The target is Replication factor A protein 3 from Dacrymycetaceae.

Target sequence: MDRPTPRINSKRMQYYVGQVVRMTGKLLRVNGDTAIIESTDGGNVEVRLSRDSHLSDPIVEIIGHVEDEHTLKMLTGSDMGSDVDLQTWDTMTELMHKFPEIFMEPDQAKPL

Starting nanobody (VHH), numbered sequentially along the chain: EVQLVESGGGLVQAGGSLRLSCVASGIRELSPTMAWYRQPPGNERDWVATIYLSRTVYADSVKGRFTVSRDNAKNTLYLQMNSLEPEDTATYYCWDQYRNIWGQGTLVTVSS

Predicted complex (target, then binder):
């Protein structure tokens, strides 16, 4: 019974505090143990990096714990290259939340 | 039926150590995301730590003192608590994010 980690964008973070989520975004800046990403919906998210993280591509995927509506604690991250269409990813994200009975477990679907 | 049962709580002096266990029954394997929460007497439930597969994140108040681990062969999640402080006094709960189920809790009391 292996269910995927819910995919969210920045505006949905407030409904997922305390959960591990998946987010795609543009890596804007890295300062020591923090990074800023621009999520697929255009919102900025602070990412507290794991000690061994090595994010170097323009577009990244973060699996992280939502600490608050603006902050993720990173568990793992992956480089996604530079030719990623963020608008398409945001459309898919919103579609998944609009039809949770097809794409998500019932408890993963939170009202916006 | 899937159940989570915490154990290992008790009374311990400040500076001491305690190991909590959370045993899952009625399932073949723990979900990828498991967490520990705690509820101090008269207060809201607070996040303590989360494990995603083998990766962990901790609340700042416990980082360096607490360690989460999992034994998938025994369907058991552990919380090793070192250098305990009176402020760690709480009922400790394990949480399965995927299934959205909680254990019944185990009480930890840390005396001065």
């Amino acid at each position: 019974m292996d269910r995927p980690t819910p995919r969210i964008n920045s505006k949905r973070m407030q409904y997922y505090v305390g959960q591990v989520v998946r987010m795609t975004g543009k890596l804007l800046r890295v300062n020591g143990d923090t990074a800023i990403i621009e999520s697929t919906d255009g919102g900025n998210v602070e990412v507290r990096l794991s000690r061994d993280s090595h994010l170097s591509d323009p577009i990244v995927e973060i699996i992280g714990h939502v600490e608050d509506e603006h902050t993720l604690k990173m568990l793992t991250g992956s480089d996604m290259g530079s030719d990623v269409d963020l608008q398409t990813w945001d459309t898919m994200t919103e579609l998944m939340h609009k039809f949770p009975e097809i794409f998500m477990e019932p408890d993963q679907a939170k009202p916006l | 039926e899937v159940q989570l049962v915490e154990s290992g709580g008790g009374l311990v002096q400040a500076g001491g150590s305690l190991r909590l266990s959370c045993v899952a029954s009625g399932i073949r394997e723990l979900s990828p995301t498991m967490a520990w929460y705690r509820q101090p007497p008269g207060n809201e439930r607070d996040w303590v730590a989360t494990i995603y597969l083998s990766r962990t994140v901790y609340a700042d108040s416990v980082k360096g003192r607490f360690t989460v681990s999992r034994d998938n062969a025994k369907n058991t999640l552990y919380l090793q608590m070192n250098s305990l402080e009176p402020e760690d006094t709480a009922t400790y709960y394990c949480w399965d994010q995927y299934r959205n189920i909680w254990g019944q809790g185990t009480l930890v009391t840390v005396s001065s």

Every structure and binding outcome here comes from computation, and none has been measured.

Predicted binding to the target after R99Y is greatly improved. In the binder's CDR3, Arg99 only grazes target Asp107, whereas Tyr99 lies against target Arg3 and hydrogen bonds to it. Tyrosine probably suits that neighbor better than another positive charge does. Binder Tyr52 also gains contact with target Thr76. This variant becomes the reference, the design to which further mutations are added.

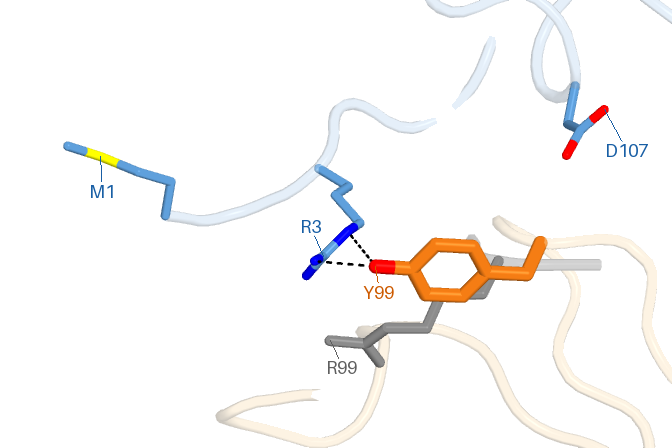
R99Y near target Met1, Arg3 and Asp107, with the old side chain in gray, the new one in orange and target residues in blue. Dashes in these pictures mark polar contacts in a single prediction; some don't hold up in repeat predictions, and the text doesn't count them.

With the reference as the baseline, R55E+A59G in CDR2 raises predicted affinity. Binder Arg55 rests on target Leu75 and hydrogen bonds to its backbone; Glu55 gives up that bond but touches both Leu75 and Thr76. Binder position 59 has no lasting target contact as alanine or glycine, and Tyr99 loses its hydrogen bond to target Arg3. The contacts do not clearly explain the gain, and neither mutation can take sole credit. Both join R99Y in the reference.

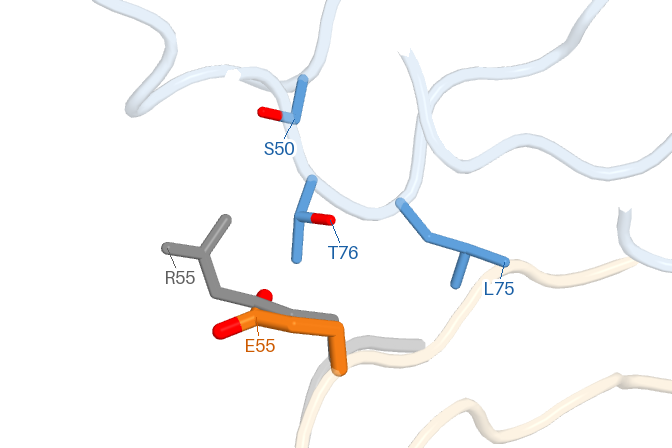
R55E with target Ser50, Leu75 and Thr76.

Calculations indicate that T56L disfavors complex formation. This CDR2 position only brushes target Leu75 as either threonine or leucine, so the added hydrophobic bulk finds little to cover. Binder Thr50 gains contact with target His65, but the contacts leave the decline unexplained. The reference keeps Thr56.

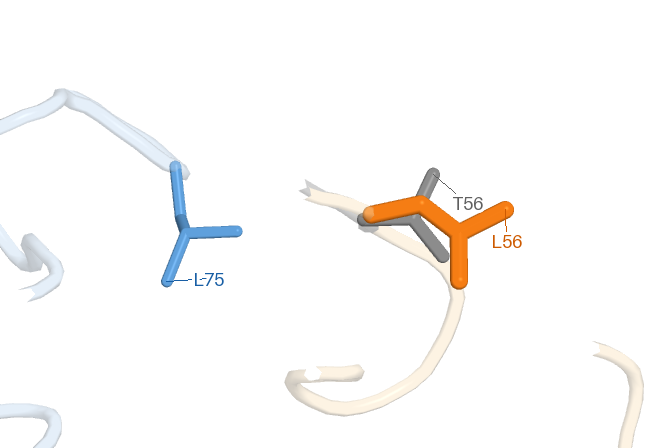
T56L beside target Leu75.

The predicted affinity of the T50W variant comes out far behind the reference. Thr50, in the binder's CDR2, sits just within reach of target Val20, His65 and Leu75. With tryptophan there, the nanobody cannot be placed reliably. The light contacts of threonine probably mark a narrow gap with no room for an indole ring, and Thr50 stays.

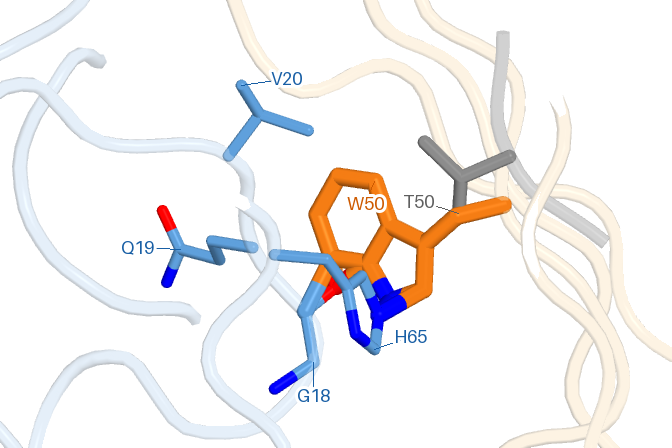
T50W with target Gly18, Gln19, Val20 and His65.

The modeled complex suggests that E55N leaves binding about the same. Binder Asn55 lies against target Leu75 and Thr76 just as Glu55 does, which implies that a negative charge is not needed here. The reference retains Glu55.

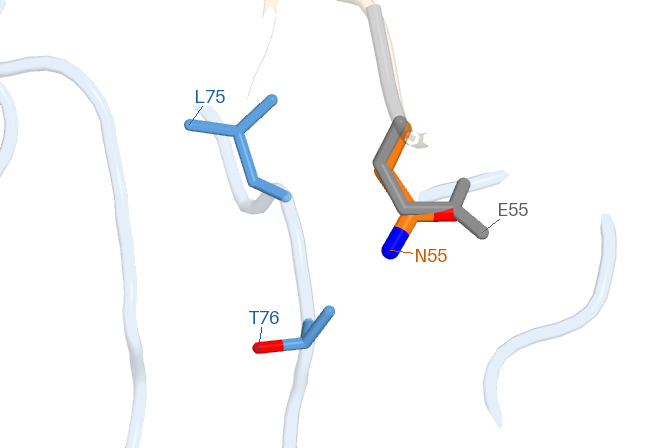
E55N beside target Leu75 and Thr76.

Predicted binding after T33A is reduced. This CDR1 position touches target Val20 with either side chain, but binder Tyr52 loses contact with target Thr76 in the variant. Threonine's branched side chain may fill the space better and help position that ring. The mutation is dropped.

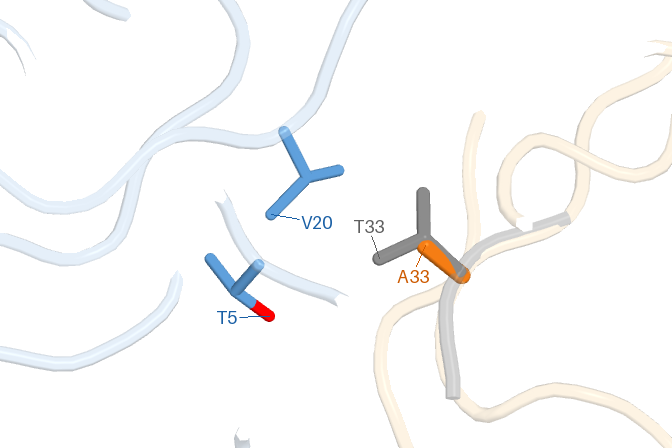
T33A with target Thr5 and Val20.

Relative to the reference, V57N sharply lowers predicted affinity. Val57 in the binder's CDR2 nestles against target His65, Lys73 and Leu75, and the asparagine variant yields no dependable binding orientation. A polar amide is probably a poor match for a patch formed by a ring, a lysine's hydrocarbon stem and a leucine. Val57 stays.

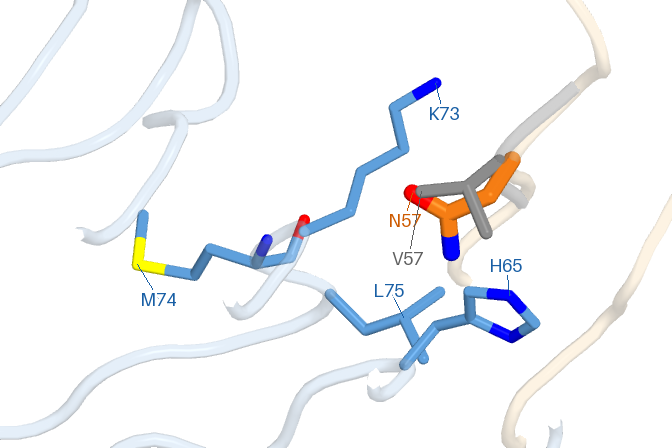
V57N laid onto the reference pose, with target His65, Lys73, Met74 and Leu75.

Calculations indicate that Y52F strongly disfavors complex formation. Tyr52 in the binder's CDR2 spans target Val20, Ile63, Leu75 and Thr76. Phenylalanine keeps the hydrophobic partners but loses Thr76, while binder Thr50 picks up target His65. The hydroxyl appears to matter, perhaps by reaching the polar edge of the patch, although no hydrogen bond is seen that would explain so large a loss. The reference keeps tyrosine.

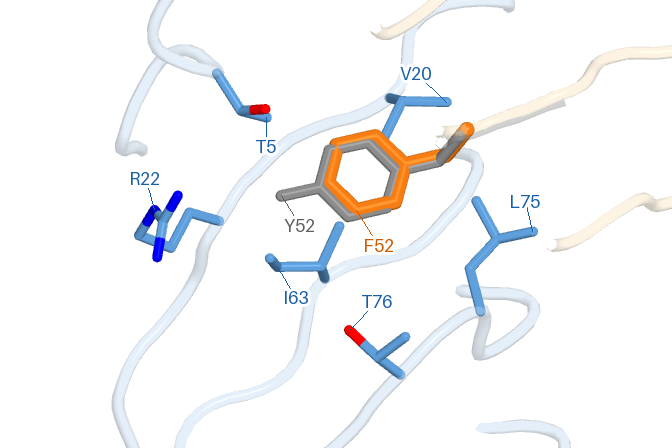
Y52F with target Val20, Arg22, Ile63, Leu75 and Thr76.

The predicted affinity of the P32I+E55R variant falls well short of the reference. Pro32 in the binder's CDR1 has no persistent target contact, and Ile32 only skims target Asp2, Arg3 and Thr5. Binder Arg55 keeps target Leu75 and Thr76 and restores the hydrogen bond to the Leu75 backbone. Binder Tyr98 gains a hydrogen bond to target Glu105, while Tyr52 loses Thr76. Added hydrogen bonds thus do not ensure a better design. Losing proline's restraint on the loop may be costly, but the two mutations cannot be separated, and neither is kept.

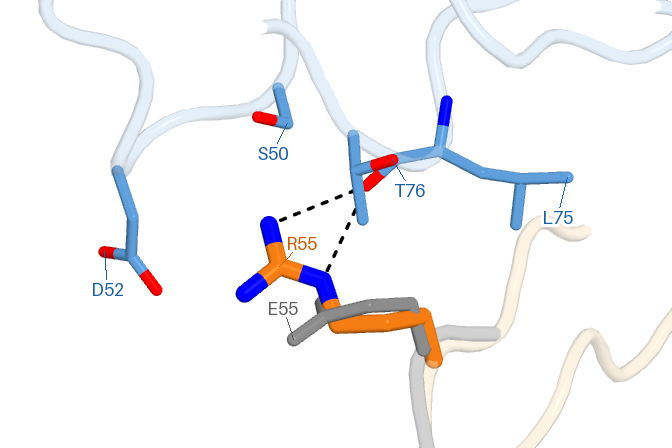
E55R with target Ser50, Asp52, Leu75 and Thr76.

Modeling suggests that Q97F greatly loosens binding. Gln97 in the binder's CDR3 lies along target Gln19 and Val20 and hydrogen bonds to the Val20 backbone. With phenylalanine, no trustworthy arrangement of the complex emerges. The ring is bulkier and has no polar group to offer the target's backbone, either of which could account for the loss. Gln97 stays.

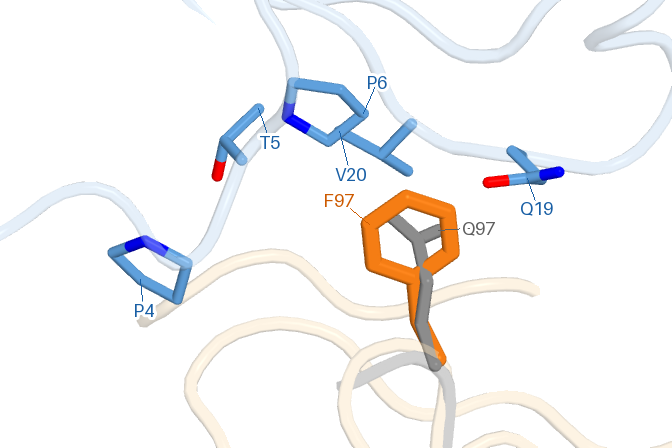
Q97F laid onto the reference pose, with target Pro4, Thr5, Pro6, Gln19 and Val20.

Predicted binding after Q97P is greatly reduced. The nanobody adopts a different pose, with Pro97 against target Trp89 instead of Gln19 and Val20. Proline cannot donate a hydrogen bond and also constrains the loop. Together with Q97F, this suggests that glutamine's polar attachment helps hold the pose, and it is retained.

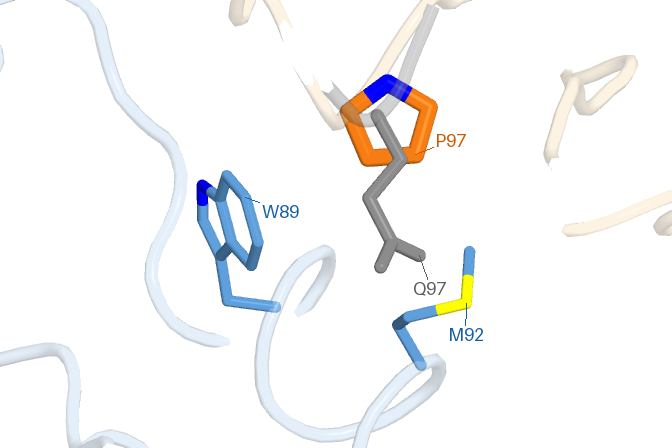
Q97P with target Trp89 and Met92, the old binder laid onto the new pose.

Against the reference, G26L+V57S lowers predicted affinity by a wide margin. Position 26 in the binder's CDR1 makes no stable target contact before or after. Binder Ser57 keeps target His65 and hydrogen bonds to Glu67, but gives up Lys73 and Leu75, and the pose shifts. In the binder's framework, Trp47 moves from target His65 toward Val17 and Gly18, and Tyr37 bonds to the Val17 backbone. Binder Tyr52 loses target Ile63 and Thr76. Given V57N, the loss of valine is the likelier cause, though G26L may contribute. Both are discarded.

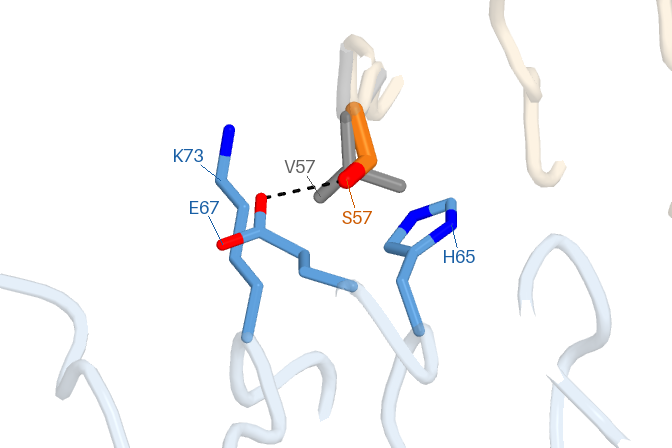
V57S with target His65, Glu67 and Lys73, the old binder laid onto the new pose.

Calculations indicate that Y52D+Y98G weighs heavily against complex formation. The binder loses both the ring covering target Val20, Ile63, Leu75 and Thr76 and the CDR3 ring resting on target Glu105, and no reliable pose is found. Aspartate is probably ill suited to the hydrophobic patch, but glycine at 98 may share the blame. Both tyrosines stay.

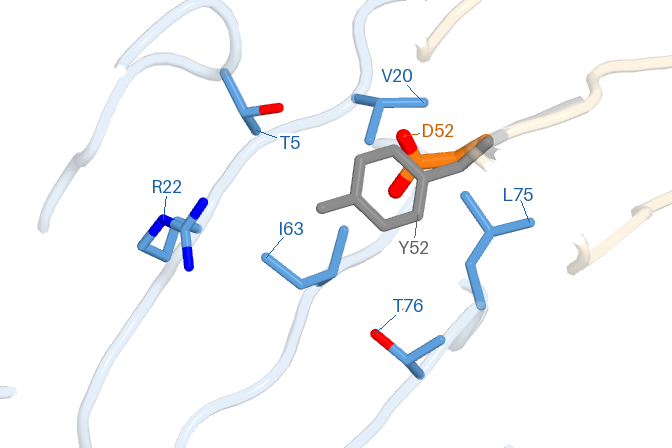
Y52D laid onto the reference pose, with target Val20, Arg22, Ile63, Leu75 and Thr76.

The predicted affinity of the Y52N variant trails the reference by far. Its placement on the target is uncertain, so changing binder position 52 is enough to unsettle the complex, even without adding a charge. Asparagine is probably too short and polar to cover target Val20, Ile63 and Leu75, and is not kept.

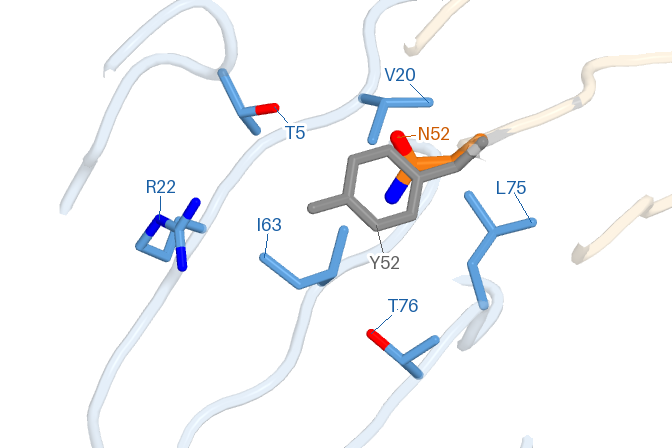
Y52N laid onto the reference pose, with target Val20, Arg22, Ile63, Leu75 and Thr76.

Modeling suggests that Y52R makes binding much looser. Again the nanobody has no well-defined position. Arginine has ample length, but a flexible, charged chain seems unable to replace tyrosine's flat ring on target Val20, Ile63 and Leu75. The reference is unchanged.

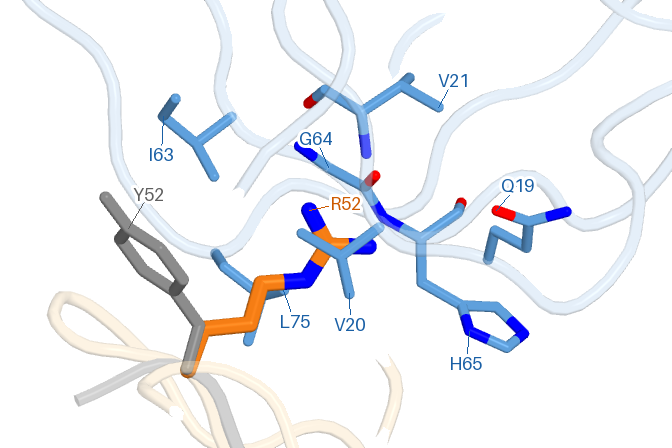
Y52R laid onto the reference pose, with target Val20, Ile63, His65 and Leu75.

Predicted binding after Y52N+Y98R is much reduced. Arginine at binder position 98 could in principle pair with target Glu105, which Tyr98 touches, but no credible complex forms in the model. Since Y52N alone does the same, this says little about Y98R except that it does not compensate. Neither mutation is kept.

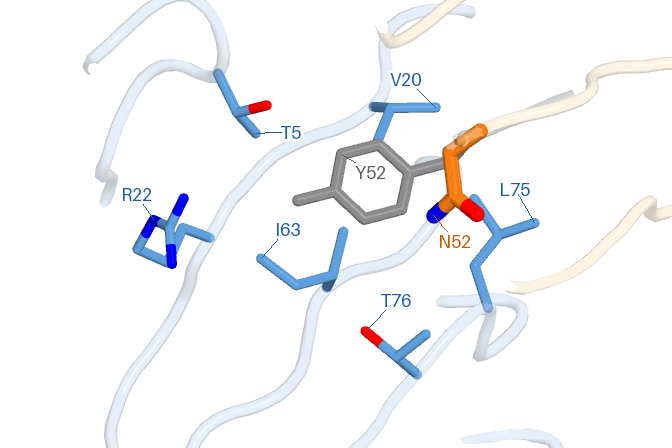
Y52N from the double mutant laid onto the reference pose, with target Val20, Ile63, Leu75 and Thr76.

With the reference as the baseline, G26I+V57M lowers predicted affinity. Binder position 26 still has no regular target contact, and Met57 preserves valine's contacts with target His65, Lys73 and Leu75. However, binder Tyr58 loses its backbone hydrogen bond to target Lys73, and Tyr52 loses Thr76. The decline is milder than in the Asn57 and Ser57 variants, consistent with a preference for nonpolar side chains. Methionine's length may displace its neighbors, but G26I could also be responsible, and both are dropped.

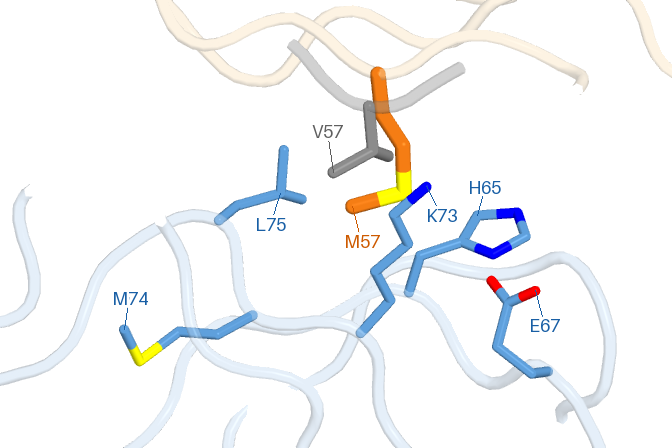
V57M with target His65, Glu67, Lys73, Met74 and Leu75.

The best design overall is R55E+A59G+R99Y. Its predicted binding is far better than that of the starting nanobody, and its interface is modeled with moderate confidence.

Final sequence: EVQLVESGGGLVQAGGSLRLSCVASGIRELSPTMAWYRQPPGNERDWVATIYLSETVYGDSVKGRFTVSRDNAKNTLYLQMNSLEPEDTATYYCWDQYYNIWGQGTLVTVSS

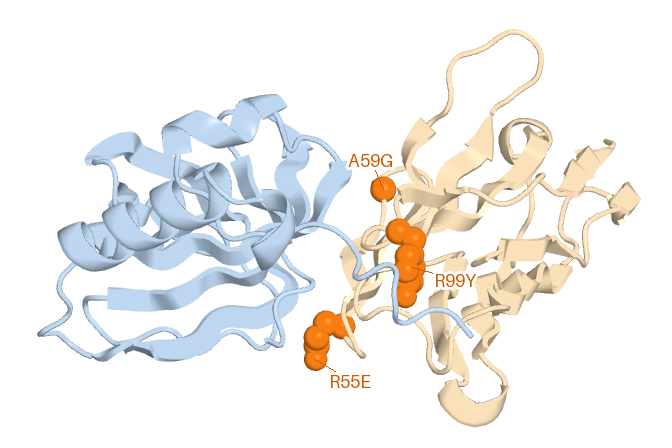
The final complex, with the target in pale blue, the binder in pale orange and side chains that differ from the start as orange spheres.

The predictions favor a binder that covers the target's strand surface around Val20, Ile63, His65, Lys73, Leu75 and Thr76. They call for tyrosine at binder position 52, where even phenylalanine falls far short, and compact, nonpolar valine at 57. Gln97 supplies a hydrogen bond to the target's Val20 backbone, and Thr33 suits Val20 better than alanine does. Supporting contacts, not tested individually, come from binder Trp47 on target His65 and Lys73, the Tyr58 backbone on Lys73, Trp95 on Gln19 and Tyr98 on Glu105.

Tyrosine is strongly favored over arginine at binder position 99, although it has no steady target contact in the final model. Glutamate and asparagine serve about equally at 55, in designs carrying Gly59. The predictions argue against tryptophan at 50, leucine at 56, small polar or charged residues at 52, polar residues at 57, and phenylalanine or proline at 97. They also give no reason to trade the fit on the hydrophobic patch for extra hydrogen bonds around it.